Designing a nanobody against a DUF5655 domain

The nanobody covers a patch of beta strands and neighboring loops on the DUF5655 domain-containing protein from Nonomuraea, with a helix at one edge. This surface mixes nonpolar side chains with polar and charged ones. All structures and binding outcomes here are computed predictions, not laboratory measurements.

Target sequence: MDSWTVERHLDGKSAEVVGLYHRFIELAEGCGPFGYAVSKSAIVLKGTRRGFAGVVPGATGLKGFFDLRREVSDRRISRCDPYTKRLFVAQWSVSSAGDLDDEFAGWLREAYAVGQGAHLQGPPLR

Starting nanobody: QVQLQESGGGLVQAGGSLRLSCAASGQTFSDYSMGWFRQAPGKEREFVALILSWFYPEYYADSVQGRFTISRDNAETTVYLQMNSLKPEDTAVYYCAAVSRNGRLLEESFAYWGQGTQVTVSS

Predicted starting complex, target first:
């Protein structure tokens, strides 16, 4: 059984990508406390109710996802699909610190709220 | 066209584990996103887990998050569902399903379905 860690995901990545990852984590820490669930697939950030975001360091940047209560559209979002009665998954990529702007931080904050169970209050999306 | 066959269901005590398999045959397995759904008696079929063909992270229903793990083996053309910490409310027929990579991810978009495998969790 392979054991995956954050360090293993960052191993071999450029200083720029490692820096970008740490900047992403700083934004997540600004939302509040969270845990990790690290697998081969991704570094997943967990709130009290569920995972809410994932990040995959790559050769030139980061790829990831947010669980969100709404559809979002942006040059950084490759797909945003409903996948449960209550959630969309937004798939994103970033390649520079400038991509981690206030709008991106806003999406991460919305995802954090999903991690804390915000989407379970009120009627389903459908 | 893809044909799907689930296996690995059975009777298990609460707190126990089971691993379901979904063997796929037909064209181009790697082009399909794969999902597990389940249906308990008298209830609507519900989403359980999803693994995409083009992006690695897996997605889960709220009720199974942290307990279930979906995975795929493209060389074996097989999808797995590892179910841990099972509860009586997990009792259901579990279905494997497939959607092409261009398809939407909701249940009604999945074009190919297995016959189902029964999982029964006793208290």
């Amino acid at each position: 059984m392979d054991s995956w860690t954050v360090e293993r995901h960052l191993d071999g990545k450029s200083a720029e990508v490692v820096g970008l990852y740490h900047r992403f984590i700083e934004l997540a820490e600004g939302c509040g406390p969270f845990g990790y669930a690290v697998s081969k697939s991704a570094i997943v950030l967990k709130g009290t109710r569920r995972g809410f975001a994932g990040v995959v360091p790559g050769a030139t940047g980061l790829k990831g996802f947010f669980d969100l209560r709404r559809e979002v559209s942006d040059r950084r979002i490759s797909r945003c699909d409903p996948y449960t009665k209550r959630l969309f998954v937004a798939q994103w990529s970033v390649s520079s610190a400038g991509d981690l702007d206030d709008e991106f931080a806003g999406w991460l904050r919305e995802a954090y709220a999903v991690g804390q169970g915000a989407h379970l209050q009120g009627p389903p999306l459908r | 066209q893809v044909q799907l066959q689930e296996s690995g269901g059975g009777l298990v005590q609460a707190g126990g584990s089971l691993r379901l398999s979904c063997a796929a045959s037909g064209q181009t397995f790697s082009d399909y996103s794969m999902g597990w759904f389940r249906q308990a008696p008298g209830k609507e079929r519900e989403f359980v887990a999803l693994i995409l063909s083009w992006f690695y992270p897996e997605y889960y229903a709220d009720s199974v998050q942290g307990r279930f793990t979906i995975s795929r083996d493209n060389a074996e053309t097989t999808v797995y569902l590892q179910m841990n910490s099972l509860k009586p409310e997990d009792t259901a027929v579990y279905y494997c399903a497939a959607v092409s990579r261009n398809g939407r991810l909701l249940e009604e978009s999945f074009a190919y379905w297995g016959q189902g495998t029964q999982v029964t969790v006793s208290s």

In the starting design, the binder's CDR2 loop lies across target residues including S41, F65, V89 and Q91. Its CDR3 loop follows the target from R79 to Y83, and its framework reaches target R50, Y83, T84 and H119. Each round mutates the running best, which begins as this design.

1. Could Y59M give the binder a tighter hold on the target? No, the predicted hold is far looser. Y59, in CDR2, rests against target F65, Y83 and V89 and hydrogen bonds to Q91. Methionine has neither the ring nor the hydroxyl, which may matter in these surroundings, but the variant cannot be placed reliably on the target. The starting design stays.

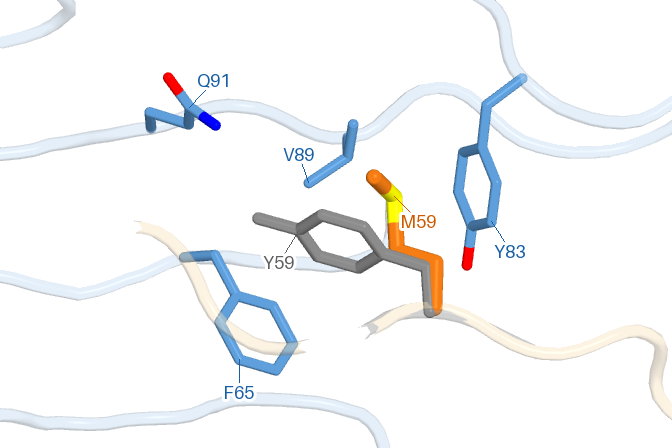
Y59M is laid onto the earlier design's pose, with the old side chain gray, the new one orange, and target F65, Y83, V89 and Q91 blue. Only one of the repeated predictions is pictured each time, with dashes for its possible hydrogen bonds; the description keeps to bonds found in a majority of the models.

2. If we swap in R101I, does the binder hold on any differently? Yes, it is predicted to lose much of its hold. R101, in CDR3, makes a backbone hydrogen bond to target R79. Isoleucine has the same backbone atoms, yet no dependable binding arrangement emerges, so its branched, nonpolar side chain may disturb the loop's shape. R101 is kept.

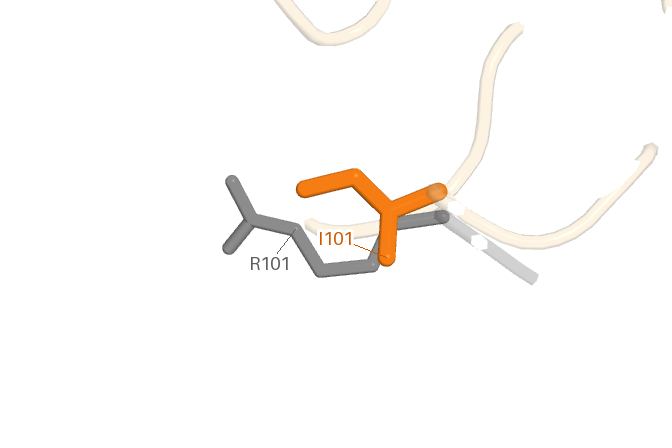
R101I is shown with no target residue close enough to be drawn.

3. Is W54H harmful or helpful to the complex? Very harmful, according to the prediction. W54, in CDR2, leans on target R79 and hydrogen bonds to Q91. The smaller histidine may be unable to do both, although the variant's placement is too uncertain to tell. Tryptophan stays.

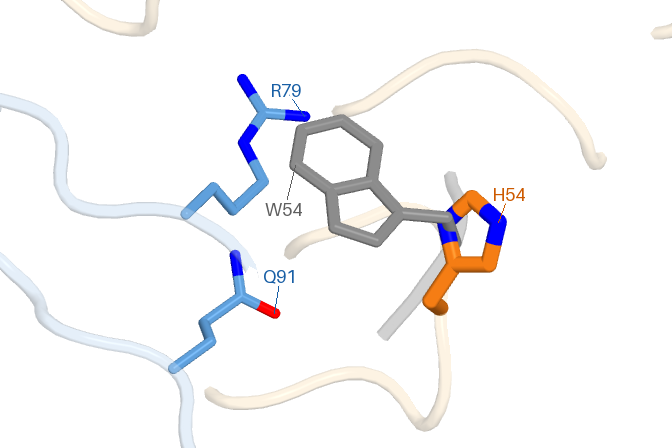
W54H is shown beside target R79 and Q91.

4. Does S33N+Y59M bind less well than the running best? No, it is predicted to bind better, and both mutations carry forward. Binder position 33, in CDR1, has no lasting target contact before or after. M59 still touches target Y83 and V89 but gives up F65 and Q91. Binder Y56 also eases off target S41, and binder R104 loses its salt bridge to target D81. These contacts do not explain the gain. Since Y59M alone fares badly, S33N makes the difference here, perhaps by influencing how the loops sit.

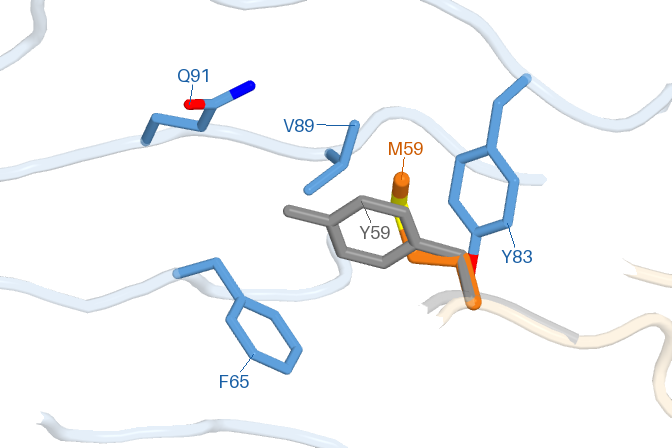
Y59M is shown among target F65, Y83, V89 and Q91.

5. Could N33D+F55Y tighten the binder's hold? No, the modelled hold is far looser, and the pair is dropped. Beforehand, binder N33 has no regular partner on the target, while F55, in CDR2, lies against target K63. The mutations add a negative charge and a hydroxyl, either of which could be costly to shield from water. The variant has no trustworthy placement, and neither mutation can be singled out.

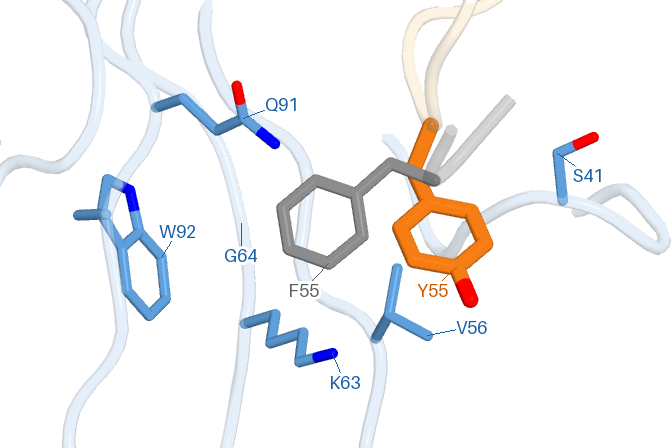
F55Y is shown with target S41, V56, K63, G64, Q91 and W92.

6. With R104N swapped in, does the binder hold on any differently? Yes, its computed hold is much weaker. R104, in CDR3, only grazes target R79, whereas N104 settles against P82 and the binder shifts. Binder Y56 and P57 gain target V89 and V44, respectively. However, binder F47 leaves target Y83, binder M59 leaves target V89, and binder E58 loses its hydrogen bond to target S41. The new contacts apparently fail to repay those losses, and R104 stays.

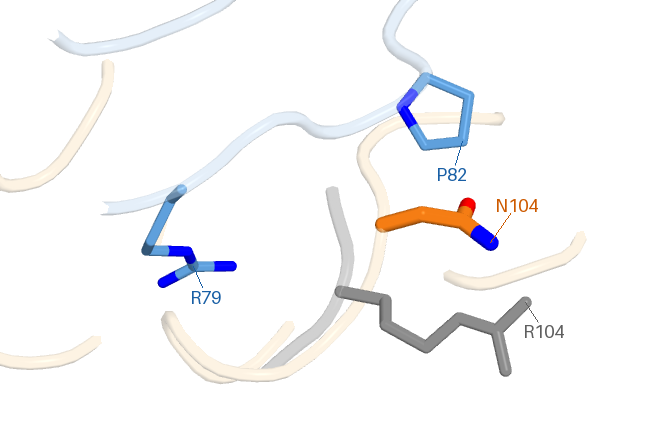
R104N is shown near target R79 and P82.

7. Does L105I harm or help the complex? It is predicted to do considerable harm. L105, in CDR3, nestles against target D81 and Y83, while the isoleucine variant finds no convincing fit. The two side chains are equal in size, but isoleucine branches closer to the backbone, suggesting that shape matters here. Leucine is retained.

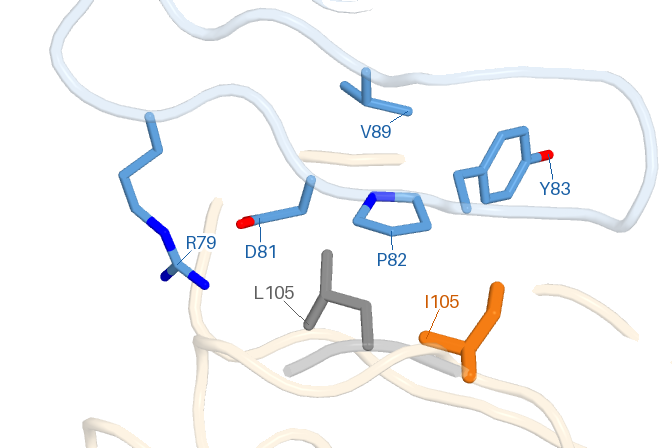
L105I is shown with target R79, D81, P82, Y83 and V89.

8. Does Y56F bind less well than the running best? No, predicted binding improves, and this becomes the running best. Binder Y56, in CDR2, merely brushes target S41, but F56 sits against target A42, V56, G64 and F65. Removing the hydroxyl probably lets the ring enter this nonpolar patch without burying a group that needs a hydrogen bond partner.

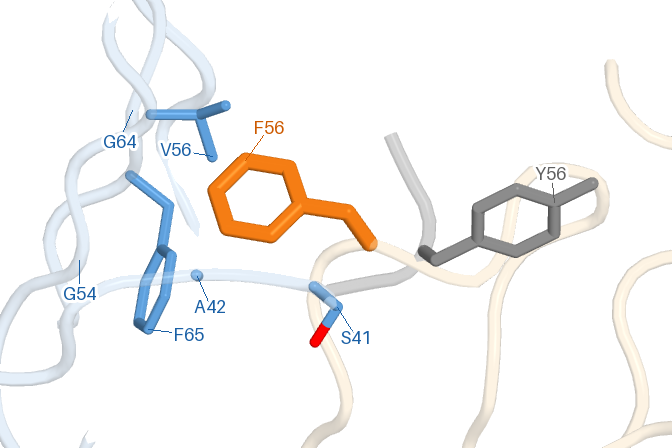
Y56F is shown among target S41, A42, G54, V56, G64 and F65.

9. Could M59Y now give the binder a tighter hold? No, the predicted hold is looser. The restored tyrosine regains target F65 and the hydrogen bond to Q91 while keeping Y83 and V89, and binder E108 forms a salt bridge with target R126. Meanwhile, binder F56 loses target A42, V56 and F65. The two binder rings may compete for room, making flexible methionine the better neighbor for F56. M59 stays.

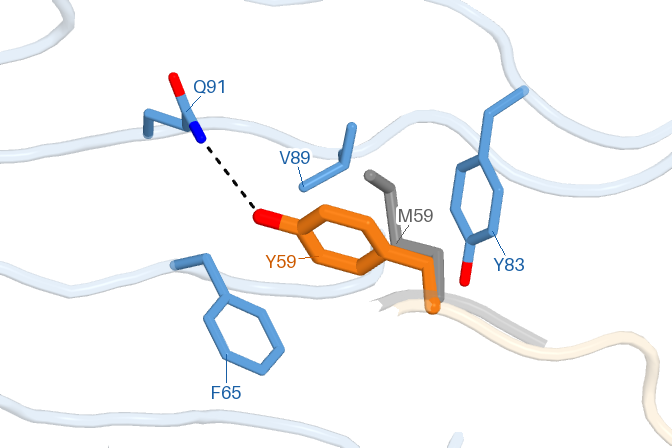
M59Y is shown beside target F65, Y83, V89 and Q91.

10. If we swap in N33S+L105Y, does the hold change? Yes, it is predicted to weaken, so neither mutation is kept. Binder position 33 loses a faint touch on target R79. Y105 keeps leucine's contacts with target D81 and Y83 and adds R79, V89 and a hydrogen bond to Q91, while binder R104 regains its salt bridge to target D81. The richer contacts do not account for the decline. Losing N33 would fit round 4, but the tyrosine could also be responsible.

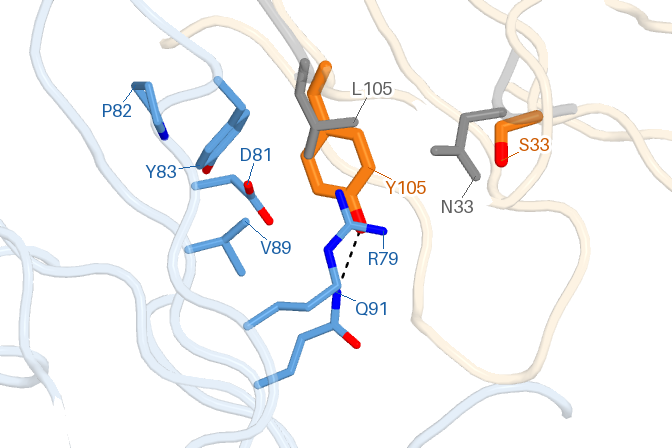
N33S+L105Y is shown with target R79, D81, P82, Y83, V89 and Q91.

11. Is L52Q+L106D harmful or helpful to the complex? The prediction is strongly harmful, and the running best stands. Binder position 52, in CDR2, skims target Q91 with either side chain. In CDR3, L106 lies against target P82, Y83 and R126, whereas D106 keeps only P82, adding a hydrogen bond between their backbones. A charged group probably suits the proline and tyrosine rings poorly, though L52Q may share the blame.

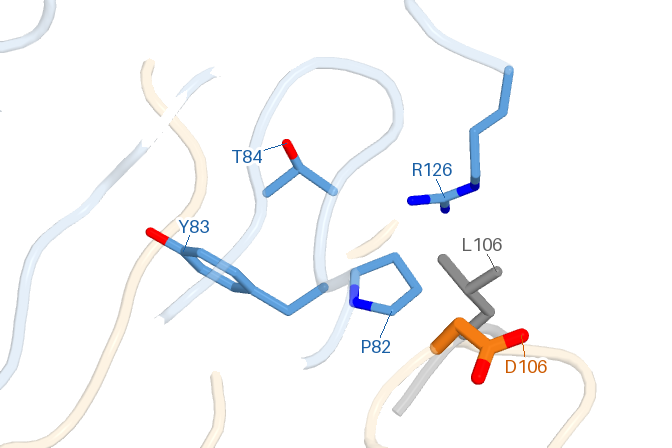
L106D is shown beside target P82, Y83, T84 and R126.

12. Does P57D+L106Q bind less well than the running best? Yes, far less well by prediction, and it is set aside. P57, in CDR2, rests on target F65 and Q91, while D57 keeps F65 and hydrogen bonds to Q91. Binder Q106 retains target P82 but loses Y83 and R126. Giving up proline's rigidity, leucine's nonpolar contact, or both could explain the result.

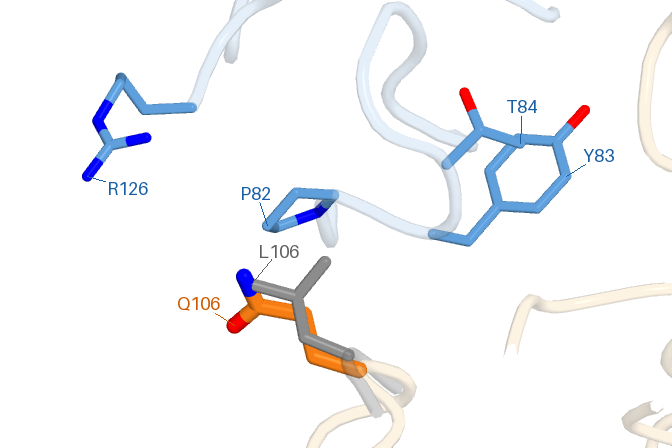
L106Q is shown with target P82, Y83, T84 and R126.

13. Could F55A give the binder a tighter hold? Yes, the modelled hold is tighter, and the variant becomes the running best. By now binder F55 has no consistent target contact, and A55 only brushes target S41. Direct contacts therefore explain little. Trimming a bulky, idle ring may help the rest of CDR2 settle.

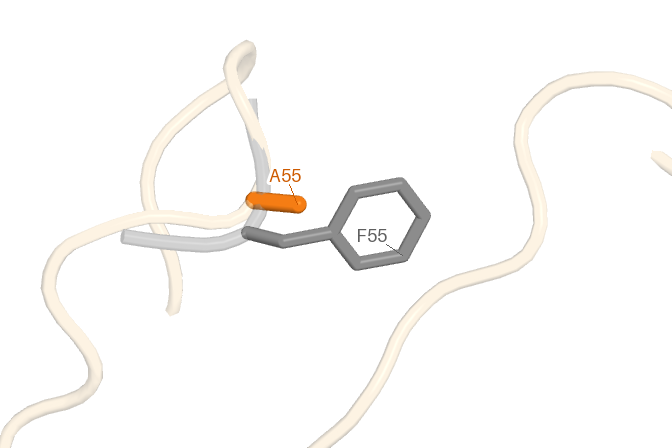
F55A is shown with no target residue near enough to be drawn.

14. With L52D+L106A swapped in, does the binder hold on any differently? Yes, its predicted hold falls sharply, so both leucines stay. Binder L52 lightly touches target Q91 and binder L106 covers target P82 and Y83, but the variant cannot be positioned with confidence. A new charge in CDR2 and a shortened side chain in CDR3 are both plausible causes.

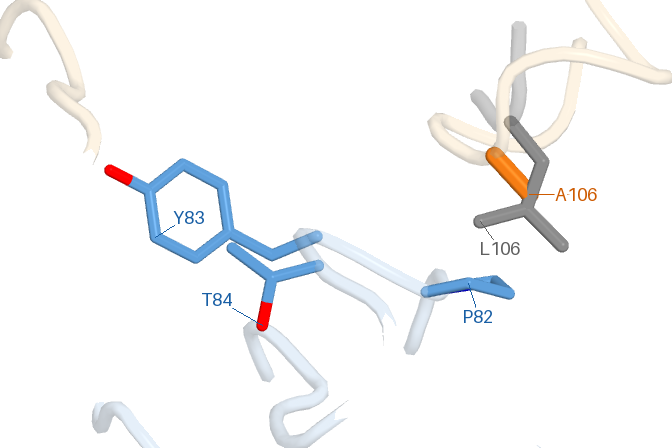
L106A is shown near target P82, Y83 and T84.

15. Is L52N harmful or helpful to the complex? It is computed to be very harmful and is not kept. The slight contact with target Q91 disappears, and CDR2 rearranges: binder F56 trades target A42 and V56 for Q91, while binder P57 trades target Q91 for A42. A new salt bridge from binder E44 to target K85 does not rescue it. Leucine may support the loop's shape, which would also fit rounds 11 and 14.

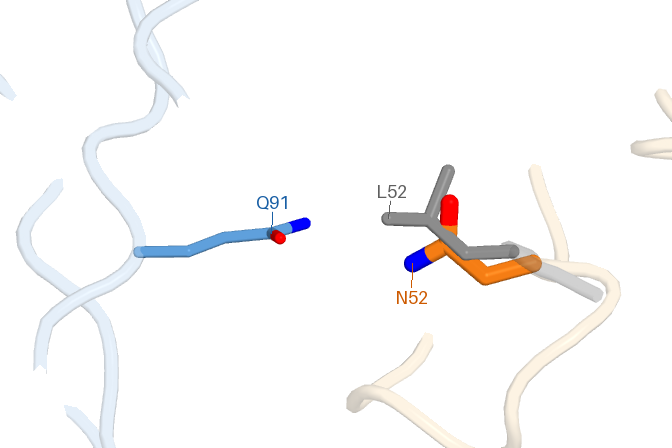
L52N is shown beside target Q91.

The best design overall comes from round 13 and carries S33N+F55A+Y56F+Y59M. It is predicted to bind far better than the start, with a confidently modelled interface.

Final nanobody: QVQLQESGGGLVQAGGSLRLSCAASGQTFSDYNMGWFRQAPGKEREFVALILSWAFPEMYADSVQGRFTISRDNAETTVYLQMNSLKPEDTAVYYCAAVSRNGRLLEESFAYWGQGTQVTVSS

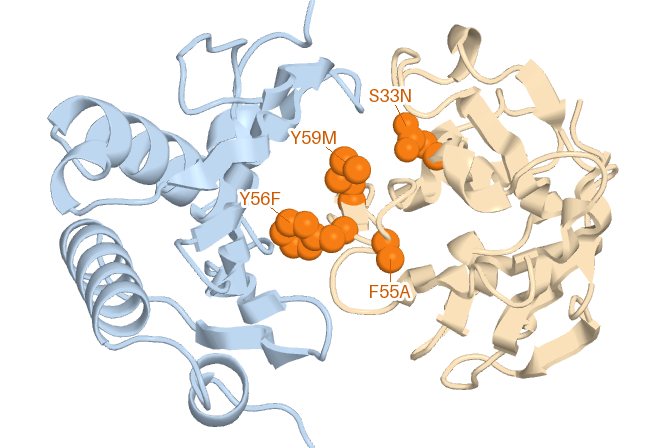
The whole final complex shows the target in pale blue and the binder in pale orange, with side chains that differ from the start as orange spheres.

For this target, the predictions favor well-fitted nonpolar side chains. In CDR2, that means phenylalanine at 56 against target A42, V56, G64 and F65, with P57 retained on target F65 and Q91. Methionine at 59 suits target Y83 and V89 when binder N33 accompanies it, and the favored supporting residues are leucine at 52 and a small alanine at 55. In CDR3, leucines at 105 and 106 cover target D81, P82 and Y83, while framework F47 meets target Y83 and T84.

The favored design also keeps its polar links. Binder R101 and G103 make backbone hydrogen bonds to target R79, binder E58 bonds to target S41, and binder Y60 and D62 engage target R50, with D62 also reaching target H119. Of these binder positions, only 101 is tested.

The predictions discourage polar replacements at binder 52, histidine at 54, isoleucine at 101 or 105, and asparagine at 104. Polar or small residues at 106 also look unfavorable, though that evidence comes only from paired mutations. Be wary, too, of new hydrogen bonds or salt bridges that come at the cost of moving binder F56 off its nonpolar patch.